User: What surface does this nanobody cover on its target, a cupin domain protein from Planctomycetota?

Target sequence: MDIPQVINAGDASIGDMGQGYLVTGKNVDLRRWDEEPGNACQSSCRDYETVGYLISGQMEIEINGQCATLNPGDSWLVPAGAKHHYRIIETIVAIEATSPPGRFQHKDE

Starting binder sequence: EVQLVESGGGLVQTGGSLRLSCTASGSISIFYKMGWYRQVPGTQYELVAGIYRAGRTNYEDSVKGRFTISRDNAKNTLYLQMNSLKPEDTGMYYCAGKNSKNRERSWGQGTQVTVSS

Reply: It covers two stretches of loop and strand. Target I14 to G18 offers the greasy I14 and M17 around the acidic D16, while target D34 to N39 begins with three acids in a row, D34, E35 and E36. Numbering is sequential along each chain, not by an antibody scheme. All structures and binding outcomes here are computed, not measured.

User: Taking the starting binder as the parent, would Y52L/R103S be a predicted gain or loss?

Reply: A large loss, with no reliable placement for the candidate. In the parent, CDR2's Y52 rests against target M17 and hydrogen-bonds to target E35. CDR3's R103 touches target I14, bonds to the G18 backbone and forms a salt bridge with D34. Leucine has no hydroxyl, and serine is short and uncharged, so either substitution could be responsible.

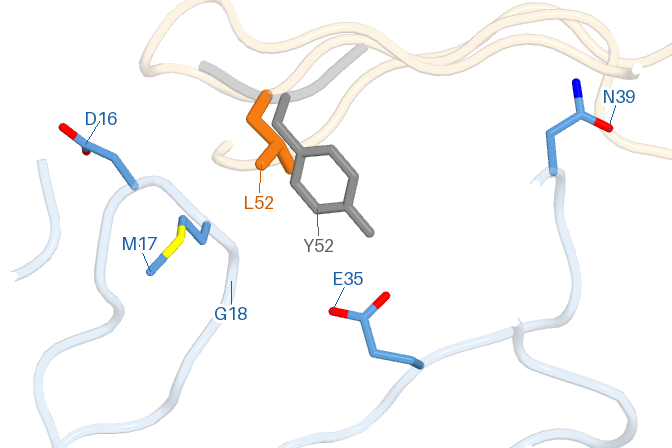
Binder Y52L beside target M17 and E35, with the old side chain gray, the new one orange and target residues blue. Here and below, any dashes link polar atoms that lie close in one sampled model; only those that persist from model to model count as bonds in the text.

User: Does predicted binding rise after N58Q?

Reply: No, it stays about flat. Binder N58 lies against target N39, whereas the longer glutamine only grazes target G38 to C41. Binder T57 gains hydrogen bonds to target Q42, without a net benefit. The parent stays.

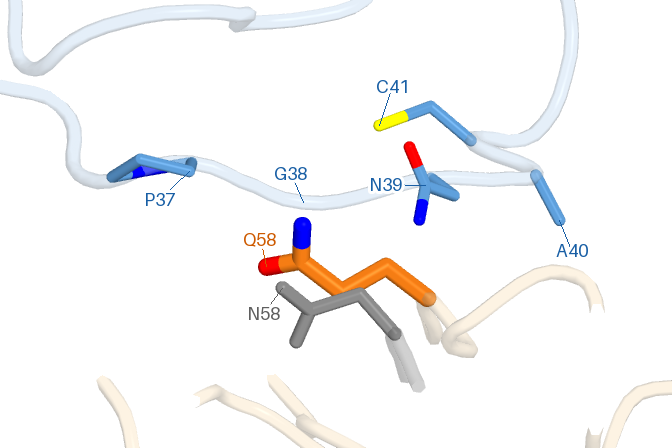
Binder N58Q near target G38, N39, A40 and C41.

User: What would you expect from Y32R/R103N?

Reply: Expect much weaker binding, and no trustworthy pose. CDR1's Y32 covers target I14 and G18, a nonpolar patch that may suit arginine poorly. Asparagine also lacks the reach and charge that binder R103 brings to target D34. The two effects cannot be separated.

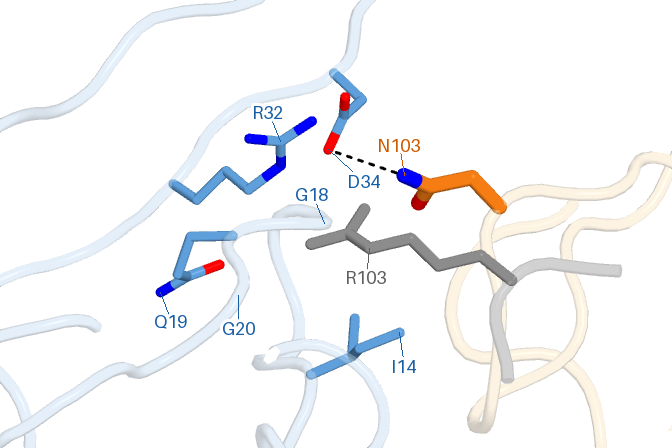
Binder R103N near target I14, G18 and D34.

User: Is Y59N a gain or a loss in the model?

Reply: A gain, making this the new parent. Binder Y59 merely brushes target G38, but N59 makes a backbone-to-backbone hydrogen bond with target N39 and nestles against C41. Binder T57 bonds to target Q42, and framework D61 to target N39. The smaller side chain plausibly lets the two backbones approach.

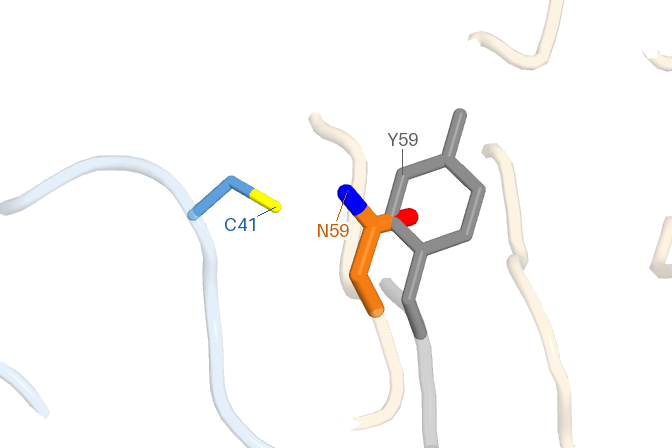
Binder Y59N beside target C41.

User: Determine whether computed binding rises after N58Q/R105K.

Reply: Yes, it rises, and both carry forward. Binder position 58 still only skims the target, and K105 preserves the arginine's salt bridge with target E36. The new contacts lie elsewhere: binder L47 meets target E36, A54 meets target M17, and D61 pairs with target R87. N58Q alone is neutral in the starting binder, but the parent differs now, so neither substitution can claim the credit.

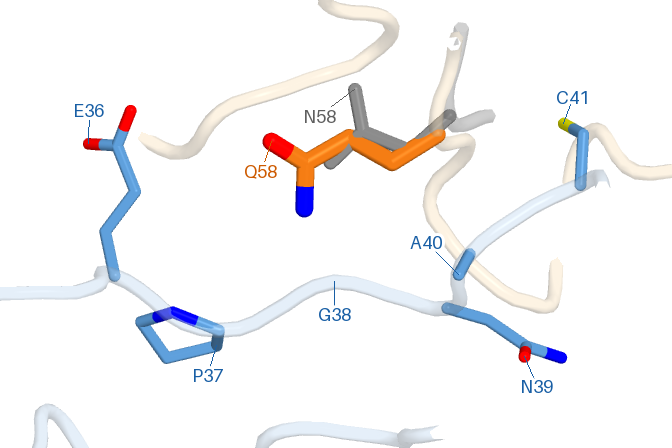
Binder N58Q alongside target E36 to C41.

User: What should I expect with Y52R/R53S?

Reply: Probably far weaker binding, as the model finds no convincing arrangement. Binder R53 holds target D16 through a salt bridge, close packing and a backbone hydrogen bond. Serine gives up that charge, while arginine at 52 removes the ring against target M17. Acids nearby evidently do not guarantee that a relocated positive charge will serve.

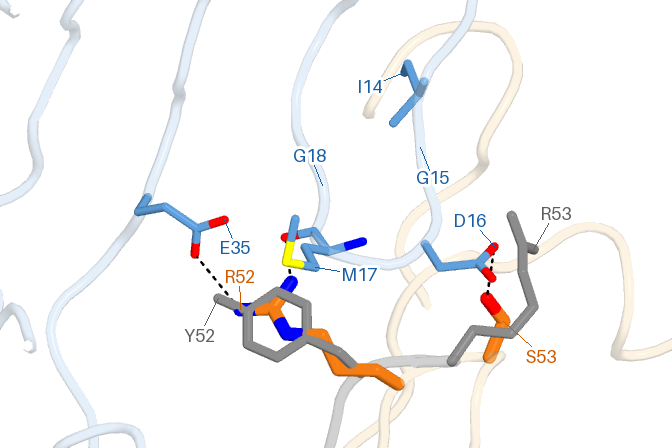
Binder Y52R/R53S near target D16, M17 and E35.

User: Would T57G/R103N be a predicted gain or loss?

Reply: A large loss. Binder G57 keeps the backbone bond to target C41 but loses threonine's packing there and both hydrogen bonds to Q42. Binder N103 hardly reaches target I14 and lets go of G18 and D34. The parent's salt bridge from K98 to target E36 also disappears, so several parts of the interface thin out together.

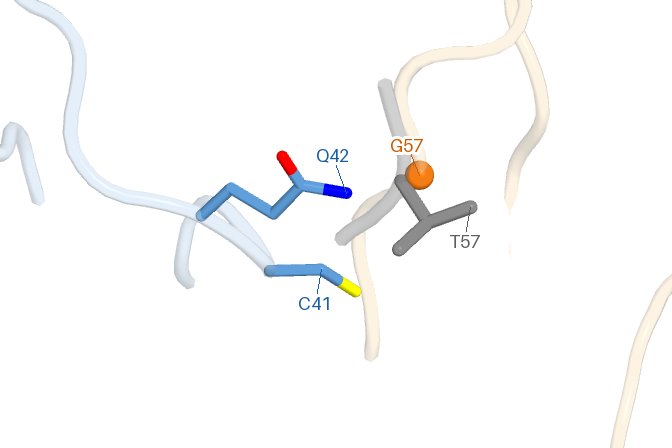
Binder T57G beside target C41 and Q42.

User: Does modelled binding go up with Y32H/R103H?

Reply: No, it stays roughly level, and the parent is retained. Binder H32 covers target I14 and G18 as tyrosine does. H103 still leans on target I14, though its bonds to G18 and D34 are gone. Binder A54 and R56 also leave target M17, and K98 leaves target E36. The contacts do not explain this tolerance, but the D34 salt bridge appears dispensable here.

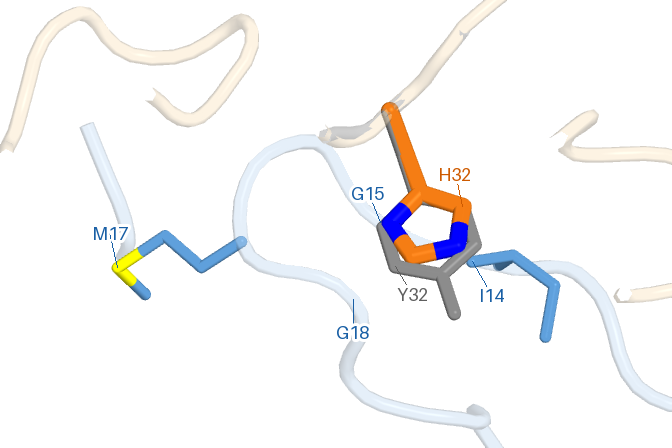
Binder Y32H beside target I14 and G18.

User: What would you expect if Y52R/Q58T were applied?

Reply: Much weaker binding is likely, with no settled pose. Binder Q58 has only glancing contacts, so suspicion falls on losing Y52's fit against target M17 and E35. Threonine's branching could also matter, and neither substitution is isolated.

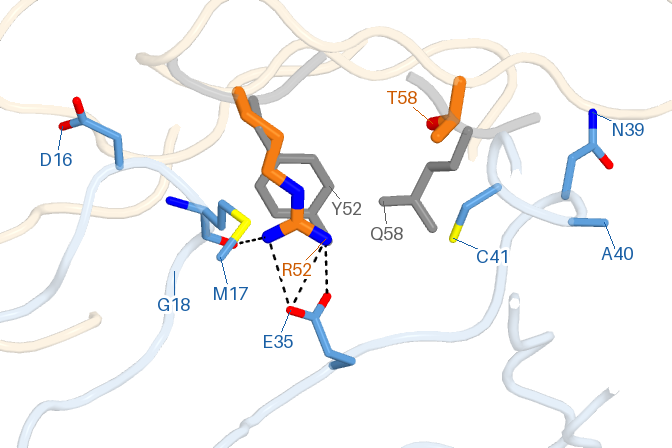
Binder Y52R/Q58T near target M17, E35 and N39.

User: And R53Y/Q58K, a computed gain or loss?

Reply: A large loss, and the candidate cannot be placed with confidence. Tyrosine cannot replace binder R53's salt bridge with target D16, which is a plausible cause. Lysine also adds a charge where Q58 skims target E36 to C41, with unknown effect.

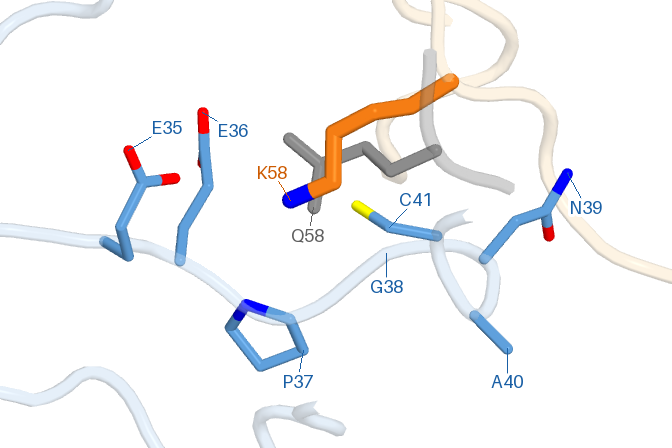
Binder Q58K alongside target E35 to C41.

User: Determine whether predicted binding rises after K33P.

Reply: No, it falls sharply, leaving no dependable pose. Binder K33 forms a salt bridge with target E36. Proline removes that charge, and it also lacks a backbone NH and restricts the chain, so it may distort this end of CDR1.

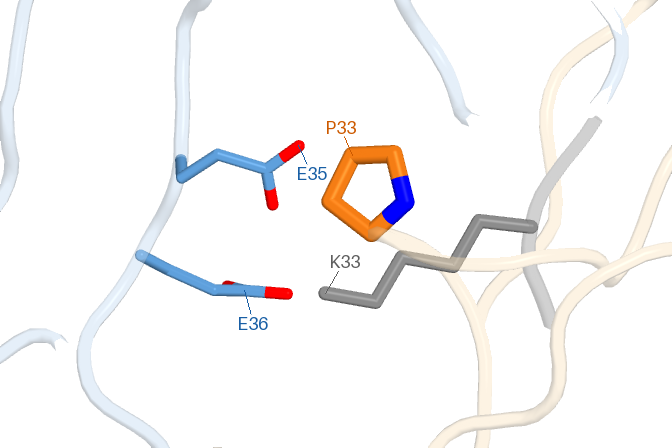
Binder K33P, laid onto the parent's pose, near target E35 and E36.

User: What do you expect from Y52H/R103F?

Reply: Expect weaker binding, probably. Binder H52 keeps the contacts with target M17 and E35 and adds a bond to the M17 backbone. F103 touches target I14 but offers nothing polar to G18 or D34. Binder A54 slips from target M17, and D61 loses its bond to target N39. Since H103 also lacks those polar bonds in a candidate that holds level, their absence may not be the whole explanation.

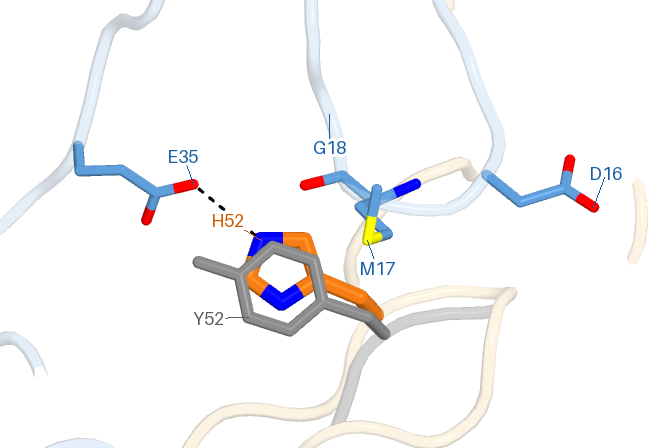
Binder Y52H beside target M17 and E35.

User: Is K33F/N59H a predicted gain or loss?

Reply: A loss. Binder H59 preserves the backbone bond to target N39 and the contact with C41, but F33 finds no stable partner in place of target E36. Binder L47 also leaves target E36, while A54 and R56 leave target M17. The missing charge is a likely contributor, and the milder drop than with K33P suggests that proline does additional harm.

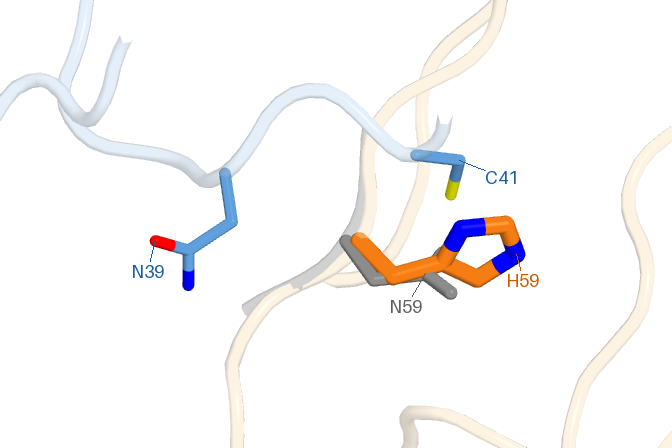
Binder N59H beside target N39 and C41.

User: Does computed binding rise with K33R/Q58L?

Reply: No, it falls. Binder R33 bridges to both target E35 and E36, and L58 settles against target A40. However, binder L47 loses target E36, and A54 and R56 lose target M17. Extra contacts at the substituted positions may come at the cost of the surrounding fit.

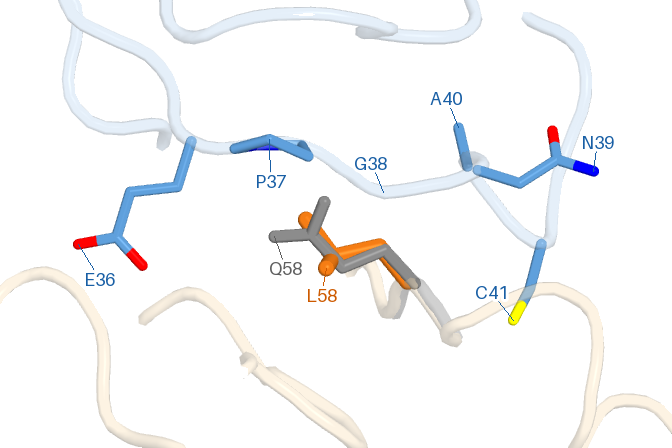
Binder Q58L near target N39, A40 and C41.

User: What would you expect of K98R/N99D?

Reply: Stronger binding, probably, and this becomes the parent. Binder K98's salt bridge with target E36 gives way to an arginine with no persistent contact, and D99 grazes target I14 just as asparagine does. These contacts do not account for the improvement. An effect on CDR3's shape is possible, but only a guess.

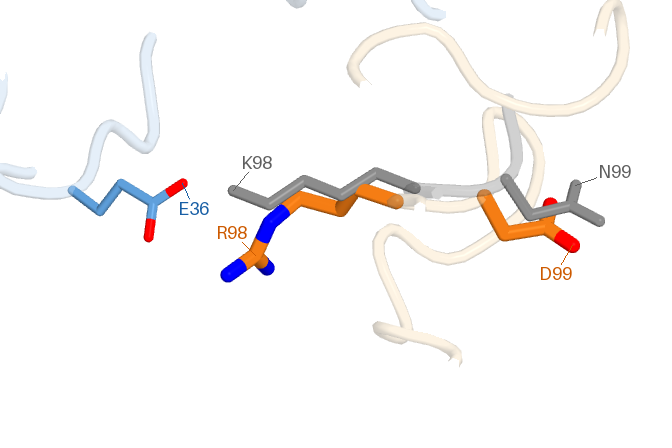
Binder K98R/N99D near target E36.

User: Would Y32D/A54T be a modelled gain or loss?

Reply: A gain, and both carry forward. Binder D32 keeps target G18 but releases I14, which binder S100 now contacts. T54 trades alanine's backbone bond with target D16 for packing against both D16 and M17. Binder R98 gains a salt bridge with target E35, and R103 a bond to the target D34 backbone. The smaller residue at 32 may make room for CDR3, though threonine's added bulk could matter as much.

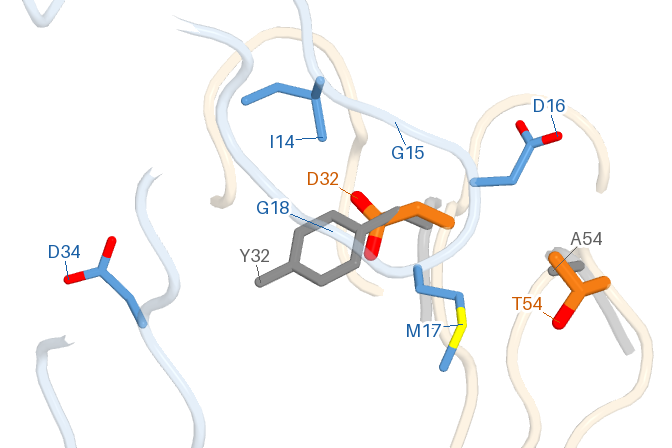
Binder Y32D/A54T near target I14, D16, M17 and G18.

User: Determine whether predicted binding rises after N59Q/S100G.

Reply: No, it stays about flat, so the parent stands. Binder Q59 keeps the contacts with target N39 and C41, as expected when the hydrogen bond comes from the backbone. G100 loosens the contact with target I14, while Q58 moves against target N39, perhaps compensating.

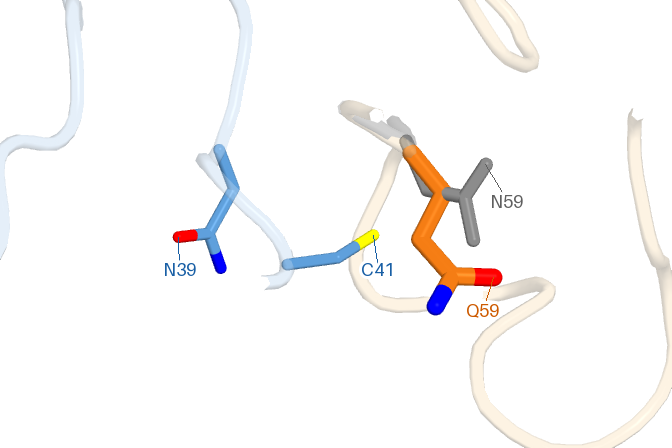
Binder N59Q beside target N39 and C41.

User: Which design is best overall?

Reply: The one carrying Y32D/A54T/N58Q/Y59N/K98R/N99D/R105K. It is predicted to bind far better than the starting binder, with a confidently modelled interface.

Final binder sequence: EVQLVESGGGLVQTGGSLRLSCTASGSISIFDKMGWYRQVPGTQYELVAGIYRTGRTQNEDSVKGRFTISRDNAKNTLYLQMNSLKPEDTGMYYCAGRDSKNREKSWGQGTQVTVSS

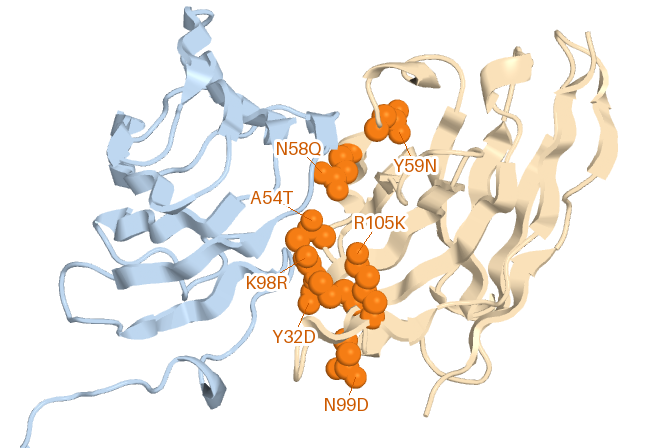
The whole final complex, with the target pale blue, the binder pale orange and side chains that differ from the start as orange spheres.

User: So what does this target want from a binder?

Reply: The predictions favor well-placed positive charges facing its acids: binder R53 at target D16, K33 at target E35 and E36, R98 at target E35 and K105 at target E36. Framework Y37 and L47 also enclose target E36. At binder position 52, they favor a ring that can lie against target M17 and hydrogen-bond to E35, as tyrosine does, with T54 adding packing nearby.

Along target N39 to Q42, they favor backbone pairing, supported by threonine at binder position 57 and asparagine, or perhaps glutamine, at 59. Binder D61 answers target R87. At binder position 103, arginine reaches the target backbone at G18 and D34, although histidine is tolerated alongside H32.

They disfavor proline at binder position 33 and, with less certainty because these substitutions come in pairs, leucine or arginine at 52, loss of arginine at 53, glycine at 57, and serine or asparagine at 103.